The target is a putative Se/S carrier protein-like domain-containing protein from Carnobacteriaceae.

Target sequence, possibly one domain of the protein: MINRQHYGILVFESSSAASQAEIKMTEKNWSCRLIPIPEQLSAGCGLVLQLSVGDLKEIKTFITKEAISCDGIYEVKVSKERKKTVSPWKQ

Starting nanobody, numbered sequentially along the chain: QVQLVESGGGLVQAEGSLRLSCLVSGDVDFSFGTGWYRQAPGKQREFVARIDFTGKLEYADSVRGRFTISKDNSKKTLYLQMGSLQPEDTAVYYCRLNFGRDYWGQGTQVTVSS

Structure prediction before any mutation:
Amino acid sequence: MINRQHYGILVFESSSAASQAEIKMTEKNWSCRLIPIPEQLSAGCGLVLQLSVGDLKEIKTFITKEAISCDGIYEVKVSKERKKTVSPWKQ
Amino acid sequence: QVQLVESGGGLVQAEGSLRLSCLVSGDVDFSFGTGWYRQAPGKQREFVARIDFTGKLEYADSVRGRFTISKDNSKKTLYLQMGSLQPEDTAVYYCRLNFGRDYWGQGTQVTVSS
């Protein structure tokens, strides 16, 4: 289950890359879903893959080993006023 | 403060070569997506080459086999080795870093004469 107030996202160059990543993550039993790119970010496509922050270290290892296309990993925090803060993920 | 500075552009004859450099300064994770884009007069900026977060290289079809992207993490420098240059490669070349937001350099002019 993904925490809706604090989650990770993977950013991609294309929607095809994002969809392929979603399939791979689901096969590995990581909770994930495609969501619209946060307005604070720019990328090659309008979709990002939402994941649990606790899984990101394993996911980084996996995408590197499998050469799964990815342009970056970010954390998203949502305040009680529903304001999103997006920052680069730190290991 | 993050800054990107391109260099290495110039005038070259067709079939010639150039090496572009992009020096990145500031507190960044250089593993994040980096790449080269170009813009010819009257055209939209177009993708040329990139190195993604996993180290995977990607090229536009128009430059595949002629251009090579690379980087030196210790110098925080992104490179574009351009070979077999044609007049159609004439453009301003920009480097890009996507780290929280897009950072762009000011560009370096490449002019290929026939």

All structures and outcomes here are computed rather than measured, with binding judged from the predicted interface.

Problem: Binder D52, in CDR2, packs on target C70 and hydrogen-bonds to its backbone. What does D52->P do?

Solution: Predicted binding is weaker, and the candidate has no reliable pose. Proline cannot make the side-chain hydrogen bond and restricts the backbone, which may suit this version of the loop poorly. The starting design remains the parent, the best design so far.

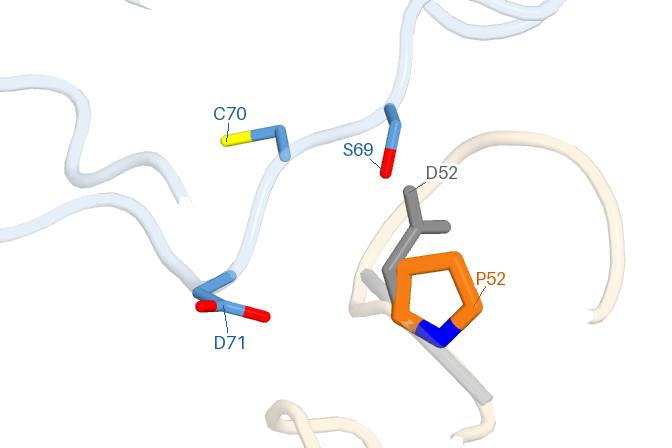
D52->P beside target S69, C70 and D71, with the old side chain gray, the new one orange and target residues blue. Throughout, dashed lines are the polar contacts of just the one model drawn; the text counts only contacts that most of the models share.

Problem: Binder G33 in CDR1 makes a backbone hydrogen bond with target D71. R50 in CDR2 forms a salt bridge with D71 and lies against target E13, while D102 in CDR3 grazes target S42. How does G33->E + R50->K + D102->G fare?

Solution: It is expected to be a much weaker binder, with no dependable pose. Glutamate could repel D71, and lysine may bridge to it less well than arginine, but the effects cannot be separated.

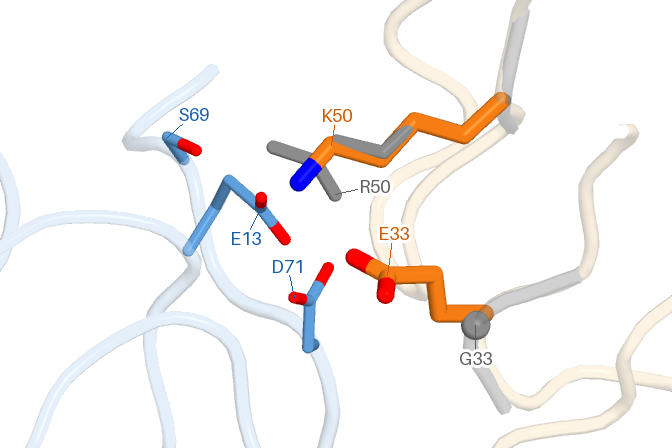
R50->K and G33->E, laid onto the parent's pose, near target E13, S69 and D71.

Problem: Binder F32 in CDR1 rests on target G72, Y74 and P88, and binder R50 meets target E13 and D71. What follows from F32->V + R50->I?

Solution: Predicted binding is far weaker, and placement is uncertain. The candidate gives up both a broad ring and a positive charge facing two acids; either loss could be responsible.

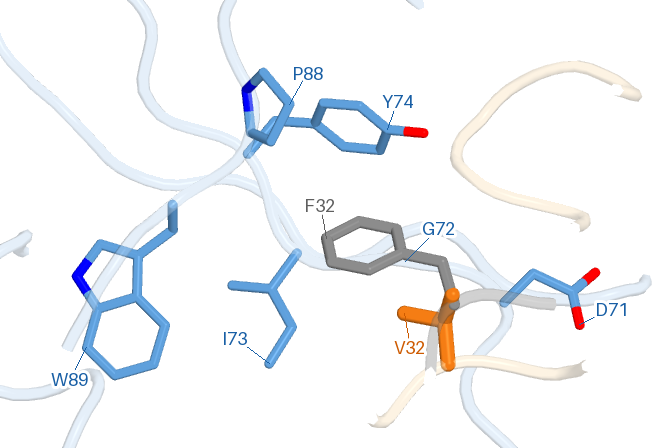
F32->V near target G72, Y74 and P88.

Problem: Binder T54 in CDR2 sits against I63 and T64 on a target helix. What is the effect of T54->L?

Solution: This substitution alone makes predicted binding much weaker and leaves the pose unresolved. Leucine is larger and has no hydroxyl, so the site probably favors a compact side chain that can also hydrogen-bond.

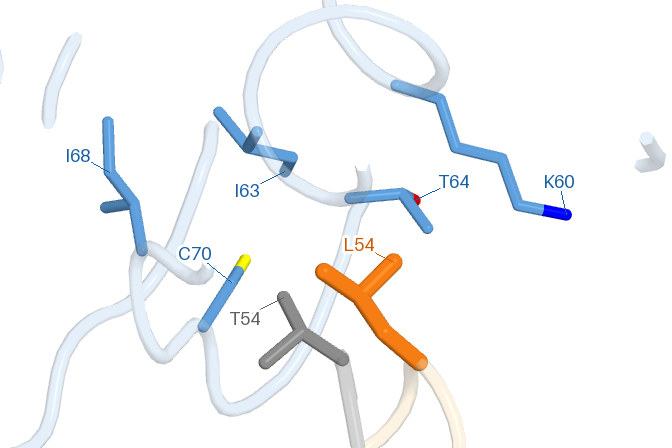
T54->L near target K60, I63, T64, I68 and C70.

Problem: Binder F32 covers target G72, Y74 and P88. K56 in CDR2 brushes target A67 and S69, and R96 in CDR3 just reaches target E13. How does F32->Y + K56->I + R96->K compare with the parent?

Solution: The candidate is expected to be a weaker binder and cannot be placed reliably. Tyrosine preserves the ring, and the other two residues made only marginal contact, so the contacts point to no clear cause.

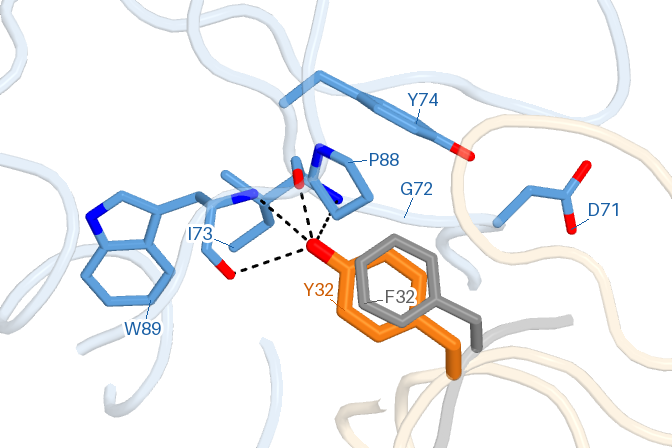
F32->Y near target G72, I73, Y74 and P88.

Problem: Binder F53 in CDR2 packs on target K60 and C70 through I73, and its backbone bonds to that of C70. Binder F32 lies over target G72, Y74 and P88. What happens with F32->N + F53->W?

Solution: Predicted binding is far weaker, with no trustworthy pose. Asparagine offers less nonpolar surface, and tryptophan may crowd its site, though neither is tested alone.

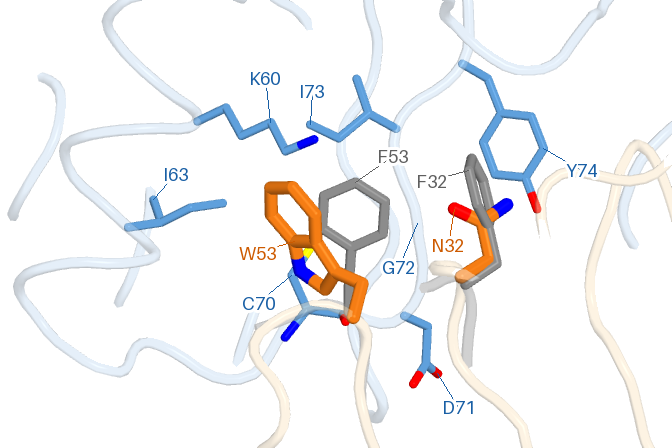
F53->W and F32->N near target K60 and C70 through Y74.

Problem: Binder D52 hydrogen-bonds to the backbone of target C70, and binder F53 spans target K60 and C70 through I73. What does D52->P + F53->M do?

Solution: Predicted binding is stronger, and this candidate becomes the parent. P52 only skims target S69, C70 and D71. M53 keeps the backbone bond with C70 and packs on D71, G72 and I73. Binder T54 gains hydrogen bonds to the backbones of target I68 and C70.

Since D52->P alone was unfavorable, flexible methionine may let the stiffened loop settle where phenylalanine could not. F53->M is never tested alone, so its separate contribution is unknown.

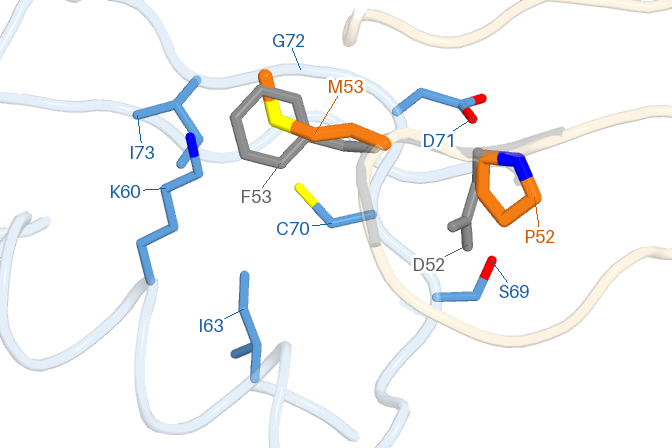
F53->M and D52->P near target K60 and S69 through I73.

Problem: Binder G100 in CDR3 makes a backbone hydrogen bond to target Y74. What is the effect of G100->F?

Solution: The candidate is expected to be a much stronger binder and is the new parent. F100 keeps that bond, adds a backbone bond with target S42, and packs on target L41, Y74, V86, S87 and P88. The ring probably fills a largely nonpolar patch that glycine left uncovered.

Elsewhere, binder framework residue Y37 gains a hydrogen bond to target E13, and binder N98 packs on target A43. A few contacts go, including that of binder F32 with target P88.

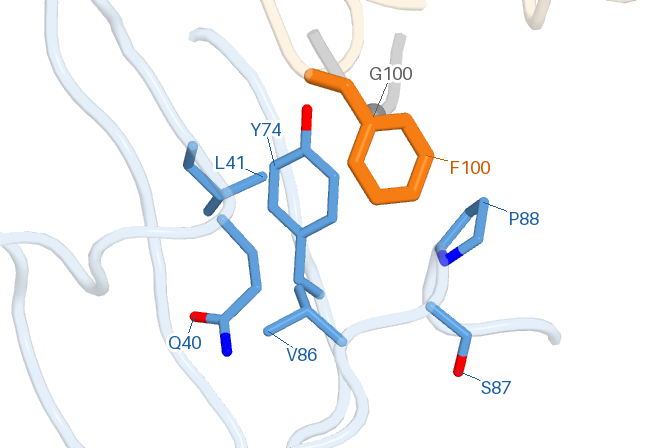
G100->F among target L41, Y74, V86, S87 and P88.

Problem: Binder F100 covers that patch while its backbone bonds to target S42 and Y74. What about F100->P?

Solution: Predicted binding becomes far weaker, and no convincing pose emerges. Proline lacks both the ring's reach and a backbone NH, so it probably compromises packing and hydrogen bonding together.

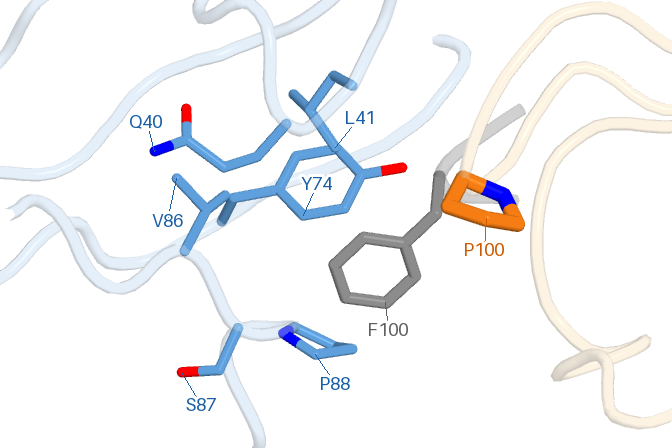
F100->P near target L41, Y74, V86, S87 and P88.

Problem: In the current parent, binder F32 packs on target G72 and Y74, R96 forms a salt bridge with target E13, and R101 in CDR3 grazes target S42. How does F32->I + R96->K + R101->T fare?

Solution: It is expected to be a far weaker binder, with an uncertain pose. Branched isoleucine may fit the surface worse than a flat ring, and lysine may pair less well with E13. No one substitution can be blamed.

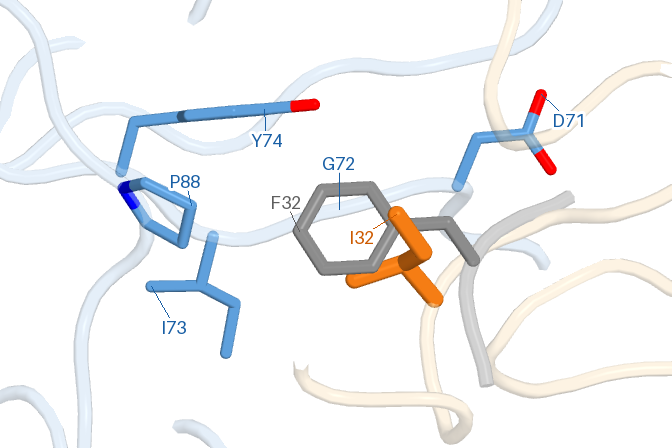
F32->I near target G72, I73 and Y74.

Problem: Binder R101 makes only glancing contact with target S42. What does R101->Q change?

Solution: Predicted binding is about the same, and the parent stays. Q101 touches S42 just as lightly, while binder N98 loses its packing on target A43. The charge at this peripheral position appears dispensable.

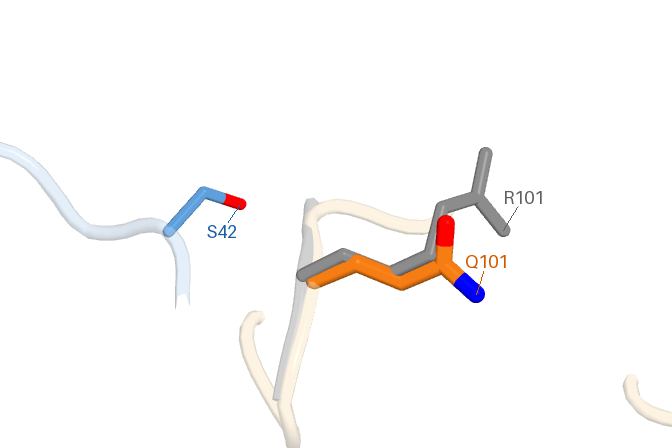
R101->Q beside target S42.

Problem: Binder L57 in CDR2 has no persistent contact with the target. What comes of L57->I?

Solution: Predicted binding is essentially unchanged, so the substitution is not kept. I57 makes no lasting contact either, consistent with a conservative swap outside the interface.

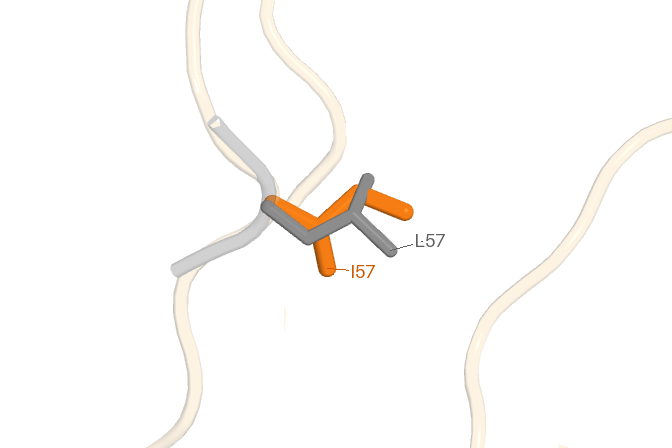
L57->I, with no target residue close enough to be drawn.

Problem: Binder G55 in CDR2 brushes target A67, I68 and S69, and binder F100 occupies the patch between target L41 and P88. What is the result of G55->T + F100->W?

Solution: The candidate is expected to be a weaker binder. W100 retains phenylalanine's contacts, but T55 has no steady ones. Binder T54 loses its hydrogen bonds with target C70, although binder R50 gains interactions with target E13 and S69. Replacing glycine may distort the CDR2 turn, but a cost from the bulkier tryptophan cannot be excluded.

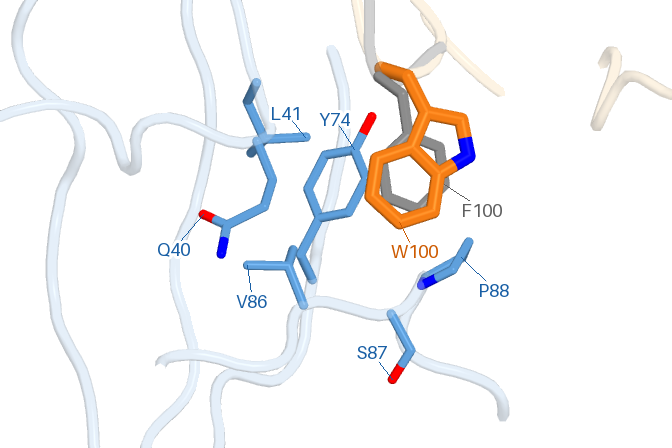
F100->W near target L41, Y74, V86, S87 and P88.

Problem: Binder G33 bonds to the backbone of target D71. In CDR3, N98 hydrogen-bonds to the backbone of target S42 and packs on A43, while F99 rests on target P88. What does G33->S + N98->V + F99->D do?

Solution: Predicted binding is much weaker, and the candidate has no reliable placement. Valine cannot make a side-chain hydrogen bond, and aspartate puts a charge against a nonpolar proline. Both are plausible causes, and serine's part is unknown.

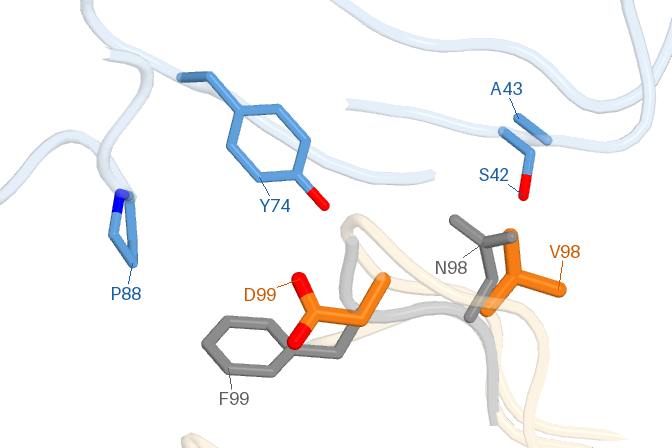
N98->V and F99->D, laid onto the parent's pose, near target S42, A43, Y74 and P88.

Problem: The ring of binder F32 lies on target G72 and Y74. How does F32->D compare?

Solution: It is expected to be a far weaker binder. D32 hydrogen-bonds to Y74 but loses the ring's packing. Binder N98 loses its hold on target S42 and A43, and binder T54 leaves target T64, despite new polar contacts from binder R50 and E58. One hydrogen bond seems poor compensation for an aromatic face, especially with a negative charge near target D71.

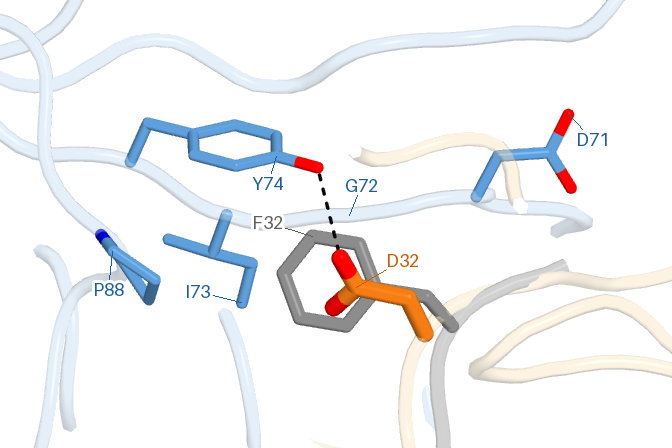
F32->D near target D71, G72, I73 and Y74.

Problem: Binder M53 packs on target D71, G72 and I73 and makes a backbone bond with C70. What is the effect of M53->I?

Solution: Predicted binding is weaker. I53 keeps these contacts and adds packing on target K60, I63 and C70. However, binder T54 loses its bond to target I68, and binder R50 switches its salt bridge from target D71 to E13. Isoleucine branches close to the backbone and may shift the loop, so touching more residues need not mean a better fit.

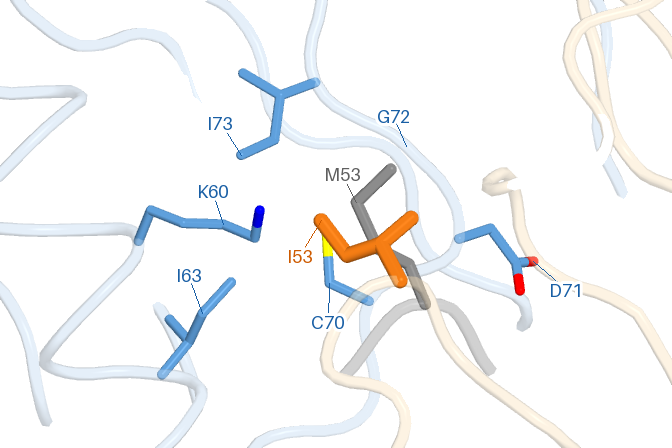
M53->I near target K60, I63 and C70 through I73.

Problem: Binder F32 packs on target G72 and Y74, G33 bonds to the backbone of target D71, and F99 lies on target P88. What follows from F32->Y + G33->A + F99->Y?

Solution: Predicted binding is stronger, and all three substitutions are kept. Y32 preserves the packing and adds a hydrogen bond to the backbone of target I73. A33 retains its backbone bond and now also packs on D71, while Y99 stays on P88.

Small additions that preserve existing contacts probably explain the gain, but none is isolated. F32->Y also appeared in a candidate predicted to bind more weakly, with a different parent and different accompanying substitutions.

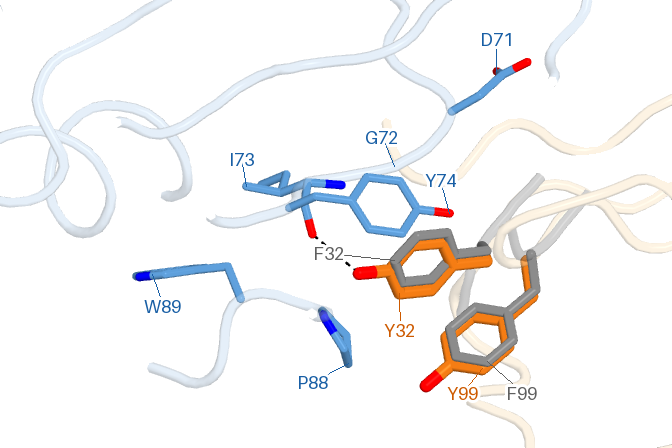
F32->Y and F99->Y near target G72, I73, Y74 and P88.

This last candidate is the best overall. It carries F32->Y + G33->A + D52->P + F53->M + F99->Y + G100->F, has a confidently modelled interface, and is expected to be a much stronger binder than the starting design.

Final sequence: QVQLVESGGGLVQAEGSLRLSCLVSGDVDFSYATGWYRQAPGKQREFVARIPMTGKLEYADSVRGRFTISKDNSKKTLYLQMGSLQPEDTAVYYCRLNYFRDYWGQGTQVTVSS

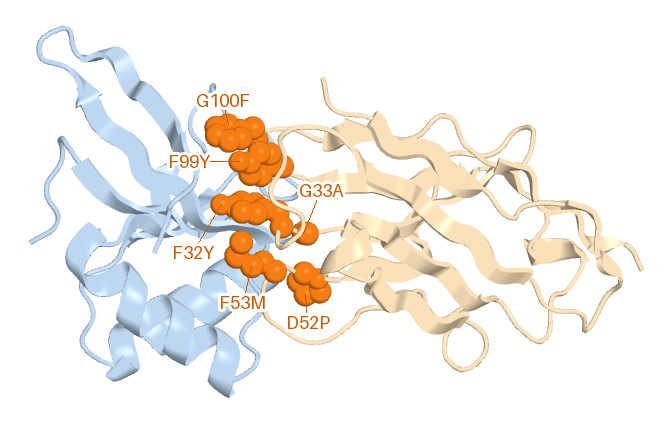
The whole final complex, with the target pale blue, the binder pale orange and side chains that differ from the start as orange spheres.

For this target, the predictions favor aromatic rings at three binder positions. Phenylalanine at 100, the clearest single gain, covers the patch formed by target L41, Y74, V86, S87 and P88. A ring at 32 lies over target G72 and Y74, and one at 99 rests on P88, both tyrosines in the best design.

They also favor close hydrogen bonding to the target backbone from I68 to I73, with small alanine at binder 33, proline at 52 paired with flexible methionine at 53, and compact, polar threonine at 54. The best design keeps binder R50 and R96 against target D71 and E13, Y37 bonded to E13, and N98 bonded to target S42, although these residues are never varied alone.

The predictions disfavor aspartate at binder 32, proline at 52 beside F53, isoleucine at 53, leucine at 54 and proline at 100. Other non-aromatic residues at 32, acids at 33 or 99, and threonine at 55 are suspect, but only on evidence from combined substitutions. Binder positions 57 and 101 tolerate the mild changes tried, with no predicted benefit.